Editing a minibinder against methylmalonyl-CoA epimerase

The target is methylmalonyl-CoA epimerase from an unclassified Thermoanaerobacterium.

Target sequence: MIKKIDHIGIAVKSIEEASKFYEDVLGQKVVGIETLSSENLRTAFIKIGDIDIELLEATSSDSPVAKFIEKKGEGIQHIALEVDDIEASLEKLKSKGIRLIDEAPKTGAGGSKIAFVHPKSTNGVLLELCQR

Starting binder sequence: GLTLSELYKIFAKALGGSKYTFVEGEDEDYVYLIDENGNEVVMSVEEAVEIIMEENPDVSKQEAYSDLMRYYALFFVV

Computed backbone of the complex, before any changes:
Amino acid sequence: MIKKIDHIGIAVKSIEEASKFYEDVLGQKVVGIETLSSENLRTAFIKIGDIDIELLEATSSDSPVAKFIEKKGEGIQHIALEVDDIEASLEKLKSKGIRLIDEAPKTGAGGSKIAFVHPKSTNGVLLELCQR
Amino acid sequence: GLTLSELYKIFAKALGGSKYTFVEGEDEDYVYLIDENGNEVVMSVEEAVEIIMEENPDVSKQEAYSDLMRYYALFFVV
Repeated sequence: MIKKIDHIGIAVKSIEEASKFYEDVLGQKVVGIETLSSENLRTAFIKIGDIDIELLEATSSDSPVAKFIEKKGEGIQHIALEVDDIEASLEKLKSKGIRLIDEAPKTGAGGSKIAFVHPKSTNGVLLELCQR
Repeated sequence: GLTLSELYKIFAKALGGSKYTFVEGEDEDYVYLIDENGNEVVMSVEEAVEIIMEENPDVSKQEAYSDLMRYYALFFVV
């Protein structure tokens, strides 16, 4: 079912400001800056081995990322696990009584299929399943 | 998907009040709302989804649920 940790999403107030640490201090390249208008979100990625850091910036106060920052501040917003078959994974979680945020996959970055699990079952962590 | 502002407009219309916002509750099967005067409204997640679908006939049950929960589930993030 689970292949690996795919990425860690970090909520930030500004991608440009947050990128300075990664680029100027850690010497990593920040790539793929993209606006996802349907999600009220800007994203950028830093590749660290086989795992990405995903920087998440809200483009509207209506964004779930904006509400996350309002409640928790900047920081780790979610962890994403790559799965082989997201529809099968979601059906398995439902059969075990696990509450989901997304009961069917939706489109994520790069055309991936994604779905979030409700944090009640994951010790308060937003967990994403993604299929490449 | 529906934004938080759009959700609040939907619930304002359905509940006959002026303005509601989500508030934290302890029961994950319920959605808790509060008006500007501090009056609380509690409904099941299923009732909340039905309200969203009635106001937005092009939105599926799965989409309405996801639109609601991507905001409301935040109260359960630690």

Every structure and outcome here comes from computer prediction, not from an assay.

The first round makes R70Y in the starting design, which serves as the reference until a variant beats it. Binder Arg70, in helix 3, forms a salt bridge with target Glu39 and rests against Pro64, though it lies near the like charge of Lys106. Would you expect R70Y to destabilise the complex? Yes, the complex is predicted to be less stable, so the edit is dropped. Tyrosine still meets Pro64 and hydrogen bonds to Glu39, but a neutral partner probably serves that acid less well.

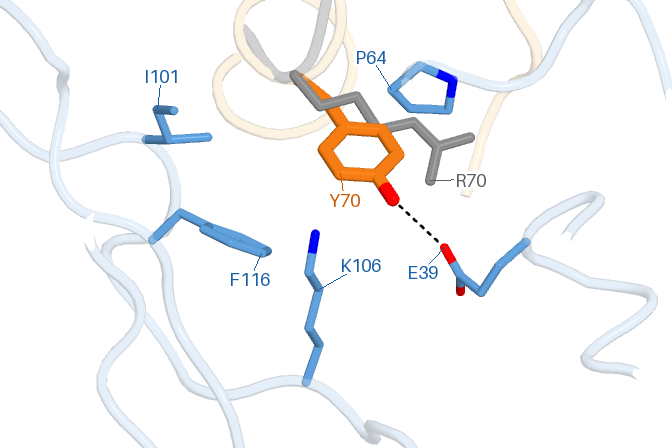
R70Y, with the old side chain gray, the new one orange, and target Glu39, Pro64, Ile101, Lys106 and Phe116 blue. These views use one predicted model apiece and draw its polar contacts as dashes; the text goes by what most predictions agree on, which may be fewer bonds.

Binder Phe76, late in helix 3, lies against target His118, Pro119 and Lys120. Relative to the reference, is the F76S variant a tighter or a looser binder? Far looser, in the prediction. The binder can no longer be placed with confidence, perhaps because a small, polar serine cannot cover the surface that the ring buried.

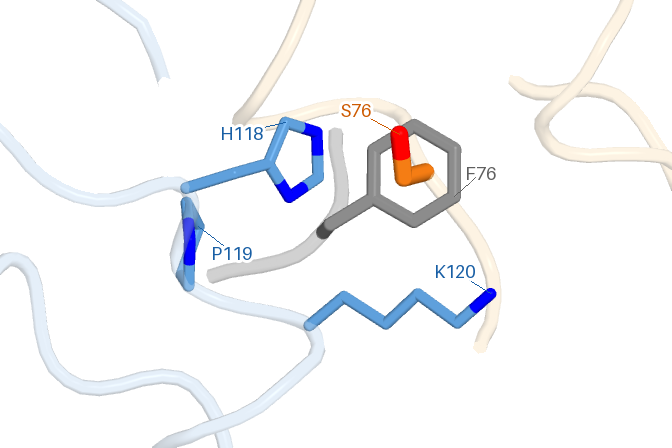
F76S beside target His118, Pro119 and Lys120.

Val77, in the binder's tail, touches target Pro119 and Leu126. In the model, does V77A tighten or loosen the complex? It loosens the modelled complex. Alanine keeps those neighbours and its backbone hydrogen bonds to target Lys72, while binder Phe75 reaches target Lys71. These gains apparently do not repay the loss of nonpolar bulk.

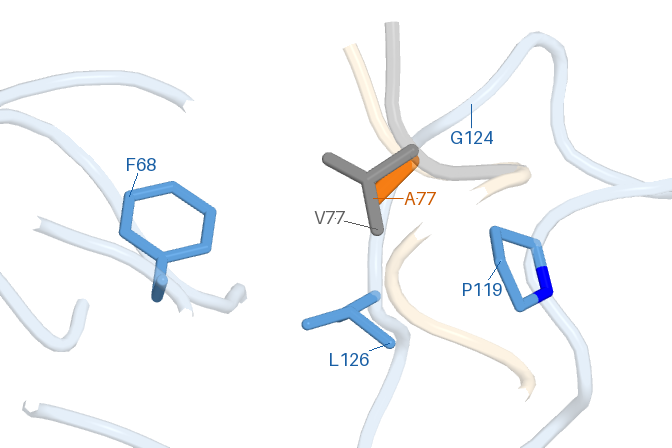
V77A with target Phe68, Pro119, Gly124 and Leu126.

In helix 3, binder Leu74 leans on target Lys67, and binder Phe76 covers the target's His118 to Lys120 stretch. Would you expect L74V with F76M to destabilise the complex? No, predicted stability stays about the same, and the reference stands. Valine touches target Lys67, Phe68 and Lys71, and methionine keeps the ring's partners. Contacts elsewhere come and go, with binder Tyr65 losing its hydrogen bonds. The pair may be tolerated because both side chains remain hydrophobic and methionine is long and flexible enough to stand in for the ring.

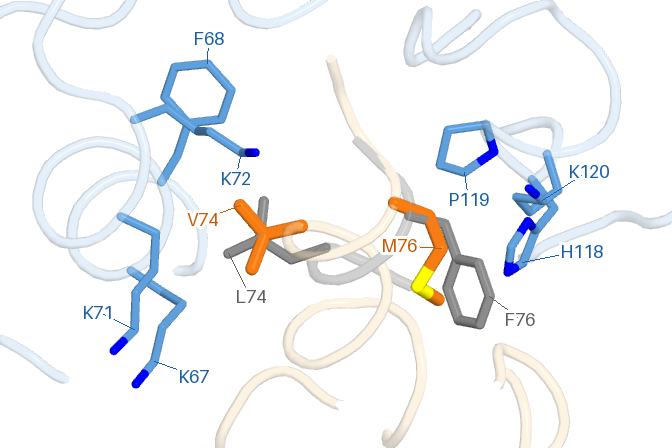
L74V and F76M with target Lys67, Phe68, Lys71, Lys72 and His118 to Lys120.

Binder Tyr65, in helix 3, hydrogen bonds to target Arg99 and the Leu100 backbone, and touches Ile101 and Glu103. Is the Y65L variant a tighter or a looser binder than the reference? Tighter, by prediction, and it becomes the new reference. Leucine touches only Glu103, but binder Glu46 now forms a salt bridge with target Arg99, binder Met69 meets that same arginine, and binder Glu28 reaches target His118. Removing the tyrosine may let Arg99 settle among better partners.

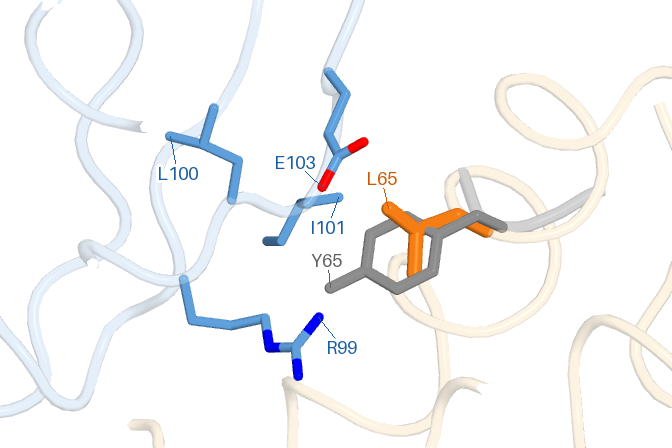
Y65L beside target Arg99, Leu100, Ile101 and Glu103.

E46W replaces the binder's helix 2 glutamate that now pairs with target Arg99. Does it tighten or loosen the modelled complex? Neither; the computed result is about the same, and Glu46 stays. Tryptophan only grazes target Arg99 and Glu103. The salt bridge seems dispensable, possibly because binder Asp29 also pairs with that arginine.

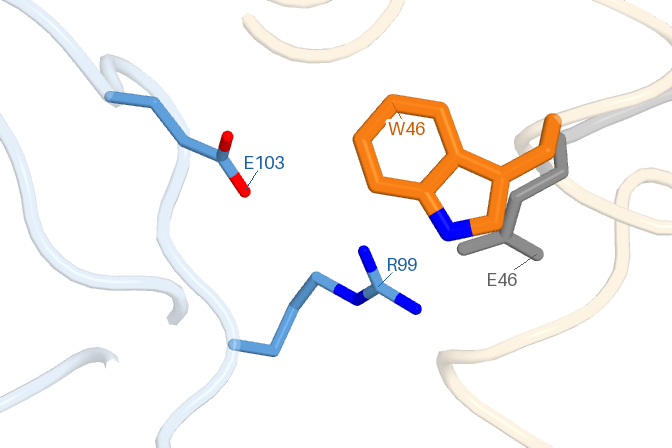
E46W near target Arg99 and Glu103.

Binder Met69, in helix 3, sits among target Arg99, Ile101 and His118. Would you expect M69A to destabilise the complex? Yes, the predicted loss is large. No reliable bound arrangement emerges, which suggests that methionine fits a space that a lone methyl group cannot fill.

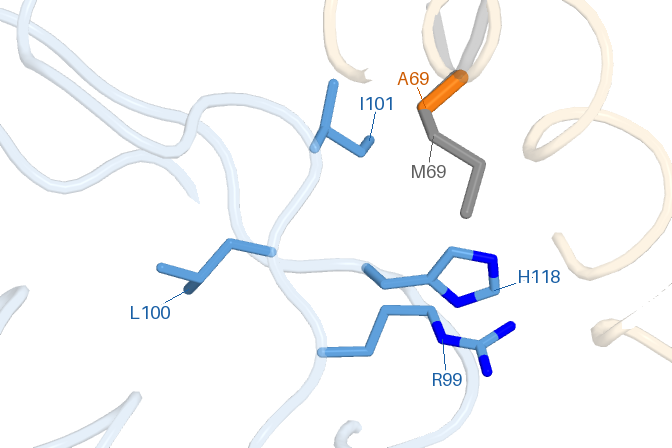
M69A with target Arg99, Leu100, Ile101 and His118.

Binder Tyr71, also in helix 3, hydrogen bonds to the backbone of target Asp62 and lies along Asp62, Pro64 and Lys67. Does Y71T give a tighter or a looser binder than the reference? A much looser one is predicted. Threonine makes no lasting contact with the target and is probably too short to span the gap.

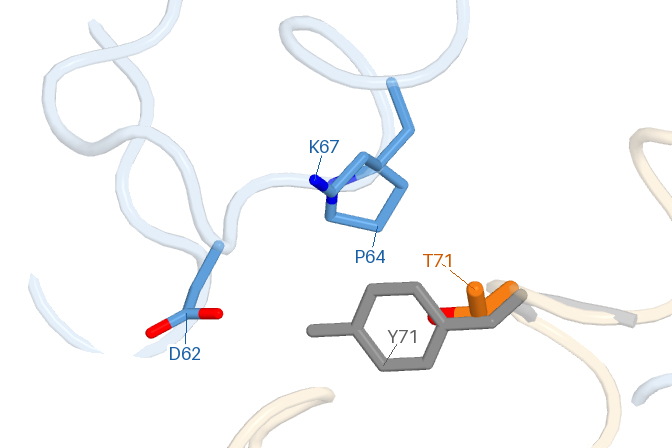
Y71T facing target Asp62, Pro64 and Lys67.

The next round pairs Y71S, at the tyrosine that reaches target Asp62, with V78Q. Val78 ends the binder and touches target Gly124, sharing a backbone hydrogen bond with it. Does the pair tighten or loosen the complex? It greatly loosens the modelled complex. Glutamine keeps the backbone bond and adds target Asn123, while serine finds no steady partner. Given Y71T, the missing ring is the likelier cause, although neither edit is tested alone.

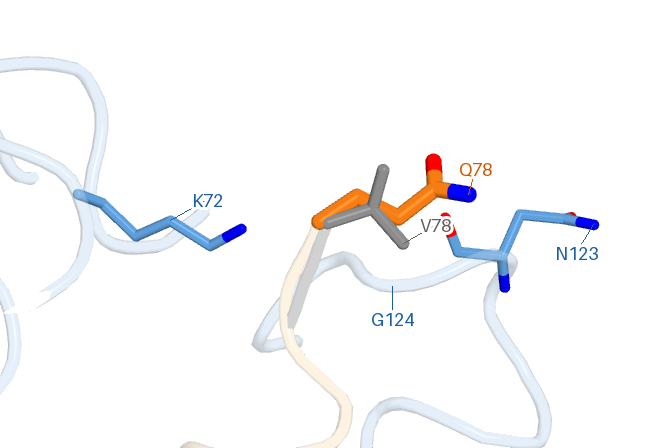
V78Q with target Lys72, Asn123 and Gly124.

Asp29, in a binder loop, forms a salt bridge with target Arg99, while binder Phe76 lies over target His118 to Lys120. Would you expect D29E with F76L to destabilise the complex? Yes, it is predicted to be far less stable. The binder's placement becomes uncertain, so contacts cannot show which edit is responsible. Both preserve the general chemistry, hinting that length or shape matters at one or both sites.

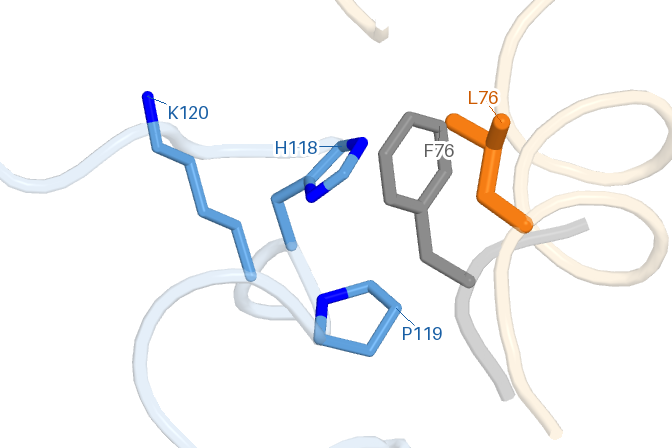
F76L beside target His118, Pro119 and Lys120.

Binder Thr3, just before helix 1, touches target Asp62, whose backbone holds binder Tyr71. Relative to the reference, is the variant with T3H and Y71G tighter or looser? Far looser, as computed, and no dependable binding position is found. Glycine removes the ring and tends to weaken helices, which could explain the result, though histidine's share is unknown.

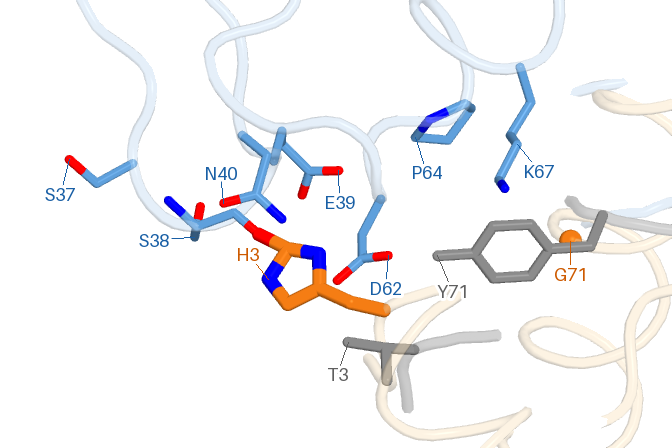
T3H and Y71G with target Ser37 to Asn40, Asp62, Pro64 and Lys67.

Binder Arg70 pairs with target Glu39 and rests on Pro64, while binder Val78 lies against target Gly124. In the model, do R70L and V78I tighten or loosen the complex? They loosen the modelled complex. Leucine keeps Pro64 but offers Glu39 nothing. Isoleucine retains the backbone bond and adds target Asn123, though binder Val77 slips off target Leu126. As with R70Y, the lost salt bridge is a likely cause, but the tail edit may contribute.

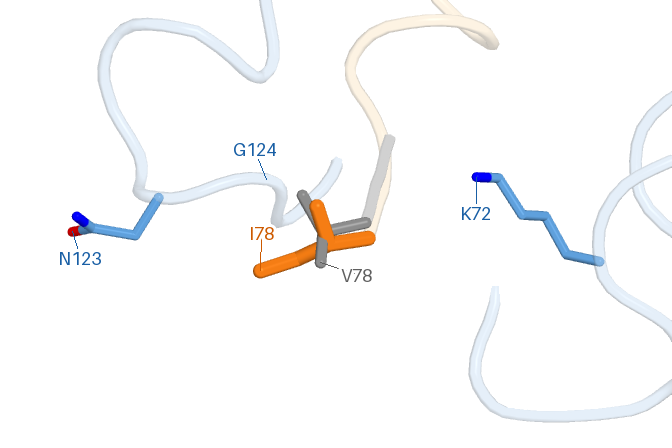
V78I with target Lys72, Asn123 and Gly124.

In the reference, binder Ser5 in helix 1 just brushes target Asp62, and binder Ser66 in helix 3 hydrogen bonds to target Asp102 and the Ile101 backbone. Would you expect S5E with S66D to destabilise the complex? Yes, predicted stability falls sharply. Binder Glu5 gains a salt bridge with target Lys67, but each new acid sits beside a target aspartate. Position 66 loses its hydrogen bonds, and binder Arg70 its bridge to target Glu39. Repulsion at either edited site is a plausible cause.

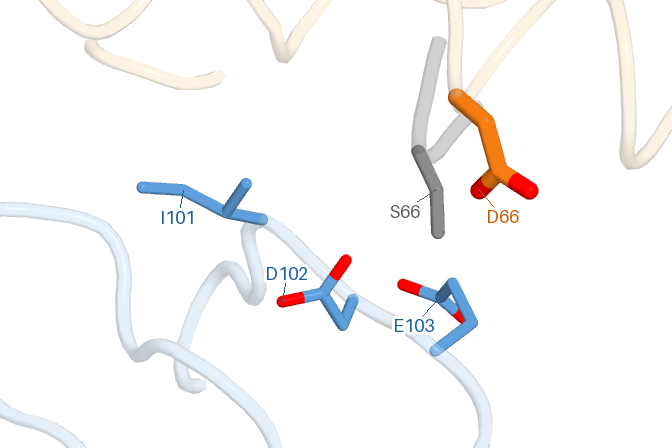
S66D beside target Ile101, Asp102 and Glu103.

Glu28, in a binder loop, lies against target Arg99, His118 and Lys120, and binder Leu65 touches target Glu103. Is the variant with E28M and L65H a tighter or a looser binder than the reference? It is predicted to be tighter, and both edits pass into the new reference. Methionine keeps the same neighbours. Histidine still meets Glu103 and hydrogen bonds to the target's Ile101 backbone, which binder Ser66 releases. Nonpolar packing at 28, the new bond at 65, or both could account for the gain.

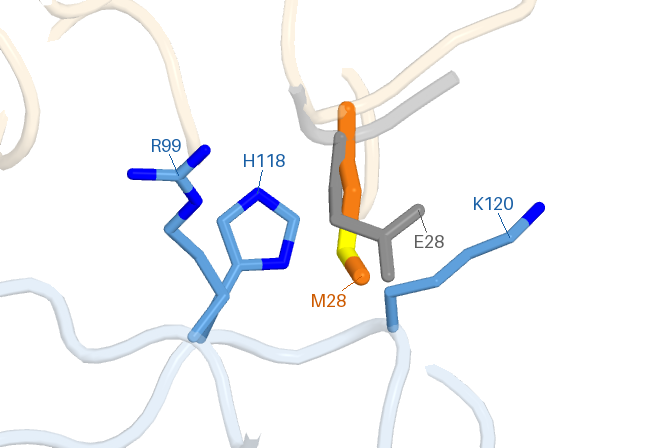
E28M with target Arg99, His118 and Lys120.

Binder Leu74 rests on target Lys67, and binder Val77 now nestles among target Phe68, Pro119 and Leu126. Do L74V and V77N tighten or loosen the complex? They loosen it greatly in the model. Valine at 74 keeps Lys67, but asparagine leaves the nonpolar patch and only skims target Lys120. Since L74V is tolerated alongside F76M and V77A is unfavourable alone, suspicion falls mainly on the polar residue at 77.

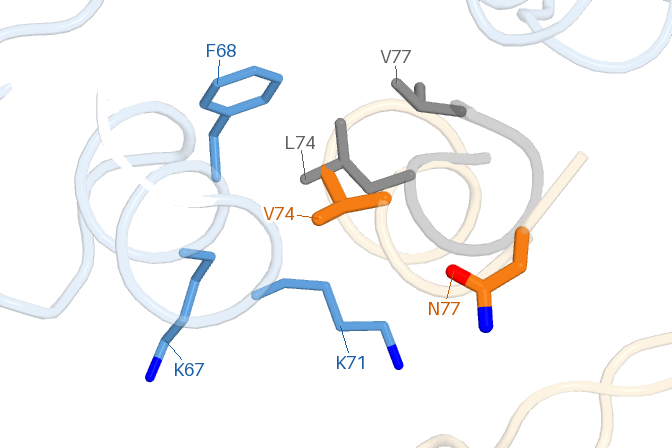
V77N and L74V with target Lys67, Phe68 and Lys71, the old binder laid onto the new pose.

In the current reference, binder Phe76 touches target His118, and binder Val78 keeps its backbone hydrogen bond to target Gly124. Would you expect F76L with V78P to destabilise the complex? Yes, by a wide predicted margin. Leucine still reaches His118. Proline, which has no backbone NH to donate, loses Gly124 and bonds to target Lys72 instead, while binder Val77 leaves target Leu126. A displaced tail could explain the loss, though F76L also appears in an earlier unfavourable pair.

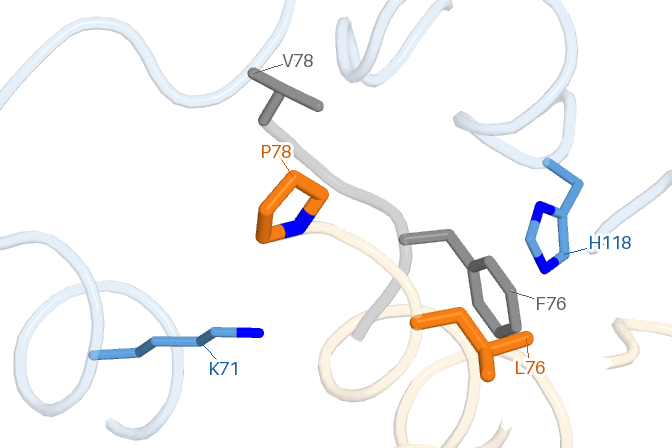
V78P and F76L with target Lys71 and His118, the old binder laid onto the new pose.

Binder Ser5 now hydrogen bonds to target Asp62 through both backbone and side chain, and binder Met69 sits on target Ile101. Do S5K and M69W give a tighter or a looser binder than the reference? A far looser one, by prediction. Lysine hardly reaches Asp62 despite its opposite charge. Tryptophan spreads over target Arg99, Ile101 and His118, while binder Val45 and Glu46 lose hold of that arginine. Crowding by the large ring or the lost bonds at 5 may be responsible.

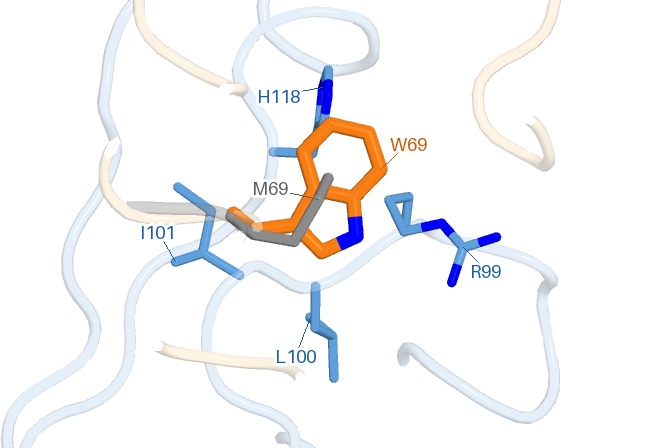
M69W with target Arg99, Leu100, Ile101 and His118.

Binder Met28 lies across target Arg99, His118 and Lys120, and binder His65 bonds to the target's Ile101 backbone beside Glu103. Do M28E and H65E tighten or loosen the complex? The modelled complex is much looser. Binder Glu28 touches only Lys120, and binder Glu65 trades the backbone bond for a salt bridge with Arg99 while sitting near the like charge of Glu103. Earlier references also carry Glu28, so the acid at 65 is the more probable problem.

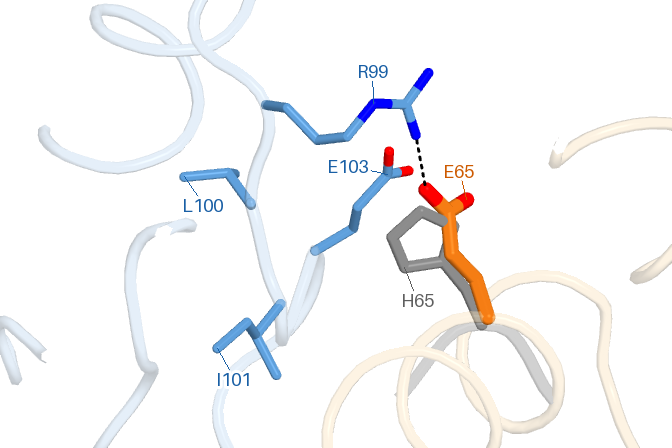
H65E beside target Arg99, Leu100, Ile101 and Glu103.

Binder Tyr71 still hydrogen bonds to the backbone of target Asp62 and leans on Pro64 and Lys67. Would you expect Y71L to destabilise the complex? Yes, the computed loss is large. Leucine keeps only Pro64, binder Ser5 loses a hydrogen bond to Asp62, and binder Leu74 parts from Lys67. Hydrophobic bulk alone seems insufficient without tyrosine's reach and hydroxyl.

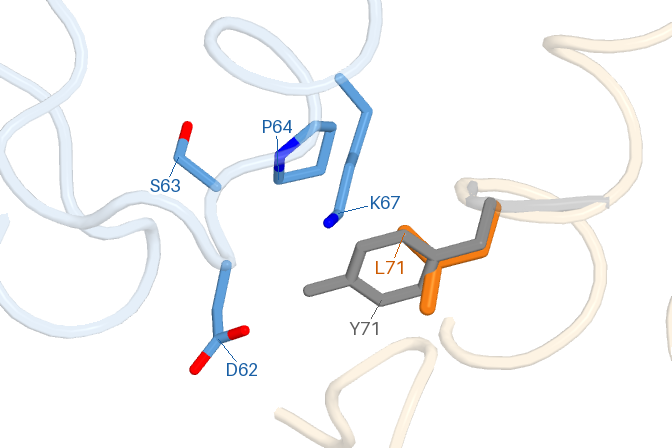
Y71L facing target Asp62, Ser63, Pro64 and Lys67.

The best design overall carries E28M and Y65H, the latter reached by way of leucine. It is predicted to bind far better than the starting design, and its interface is modelled with confidence.

Final binder sequence: GLTLSELYKIFAKALGGSKYTFVEGEDMDYVYLIDENGNEVVMSVEEAVEIIMEENPDVSKQEAHSDLMRYYALFFVV

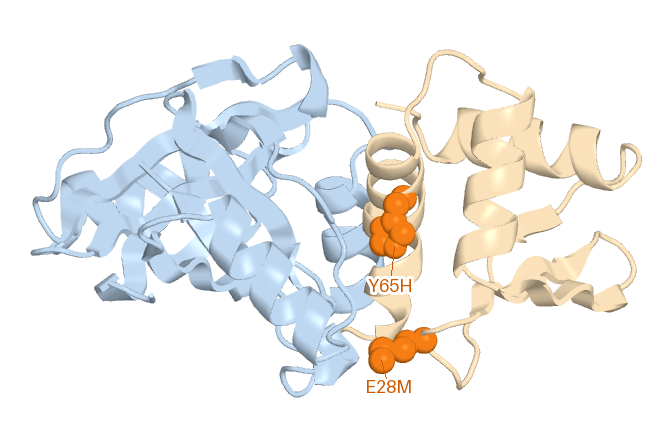
The whole final complex, with the target pale blue, the binder pale orange, and binder Met28 and His65 as orange spheres.

The predictions favour a binder that holds this target mainly through helix 3 and the tail after it. They call for tyrosine at binder position 71, reaching target Asp62, Pro64 and Lys67, and a medium-sized, flexible hydrophobic side chain such as methionine at 69, over target Ile101. Position 76 suits phenylalanine, or perhaps methionine, against target His118. In the tail, they favour valine at 77 for the nonpolar patch around target Pro119 and Leu126, and a backbone at 78 that can hydrogen bond to target Gly124.

Around that core, the favoured design keeps binder Arg70 opposite target Glu39, binder Ser5 and Ser66 bonded to target Asp62 and Asp102, and binder Asp29 paired with target Arg99. Methionine at 28 and histidine at 65 are favoured as a pair, while positions 46 and 74 appear more forgiving. The predictions argue against shrinking binder residues 69, 71, 76 or 77, and against removing the charge at 70. With less certainty, because these edits come in pairs, they also discourage acids at 5, 65 or 66 beside the target's own acids, tryptophan at 69, leucine at 76, a polar side chain at 77 and proline at 78.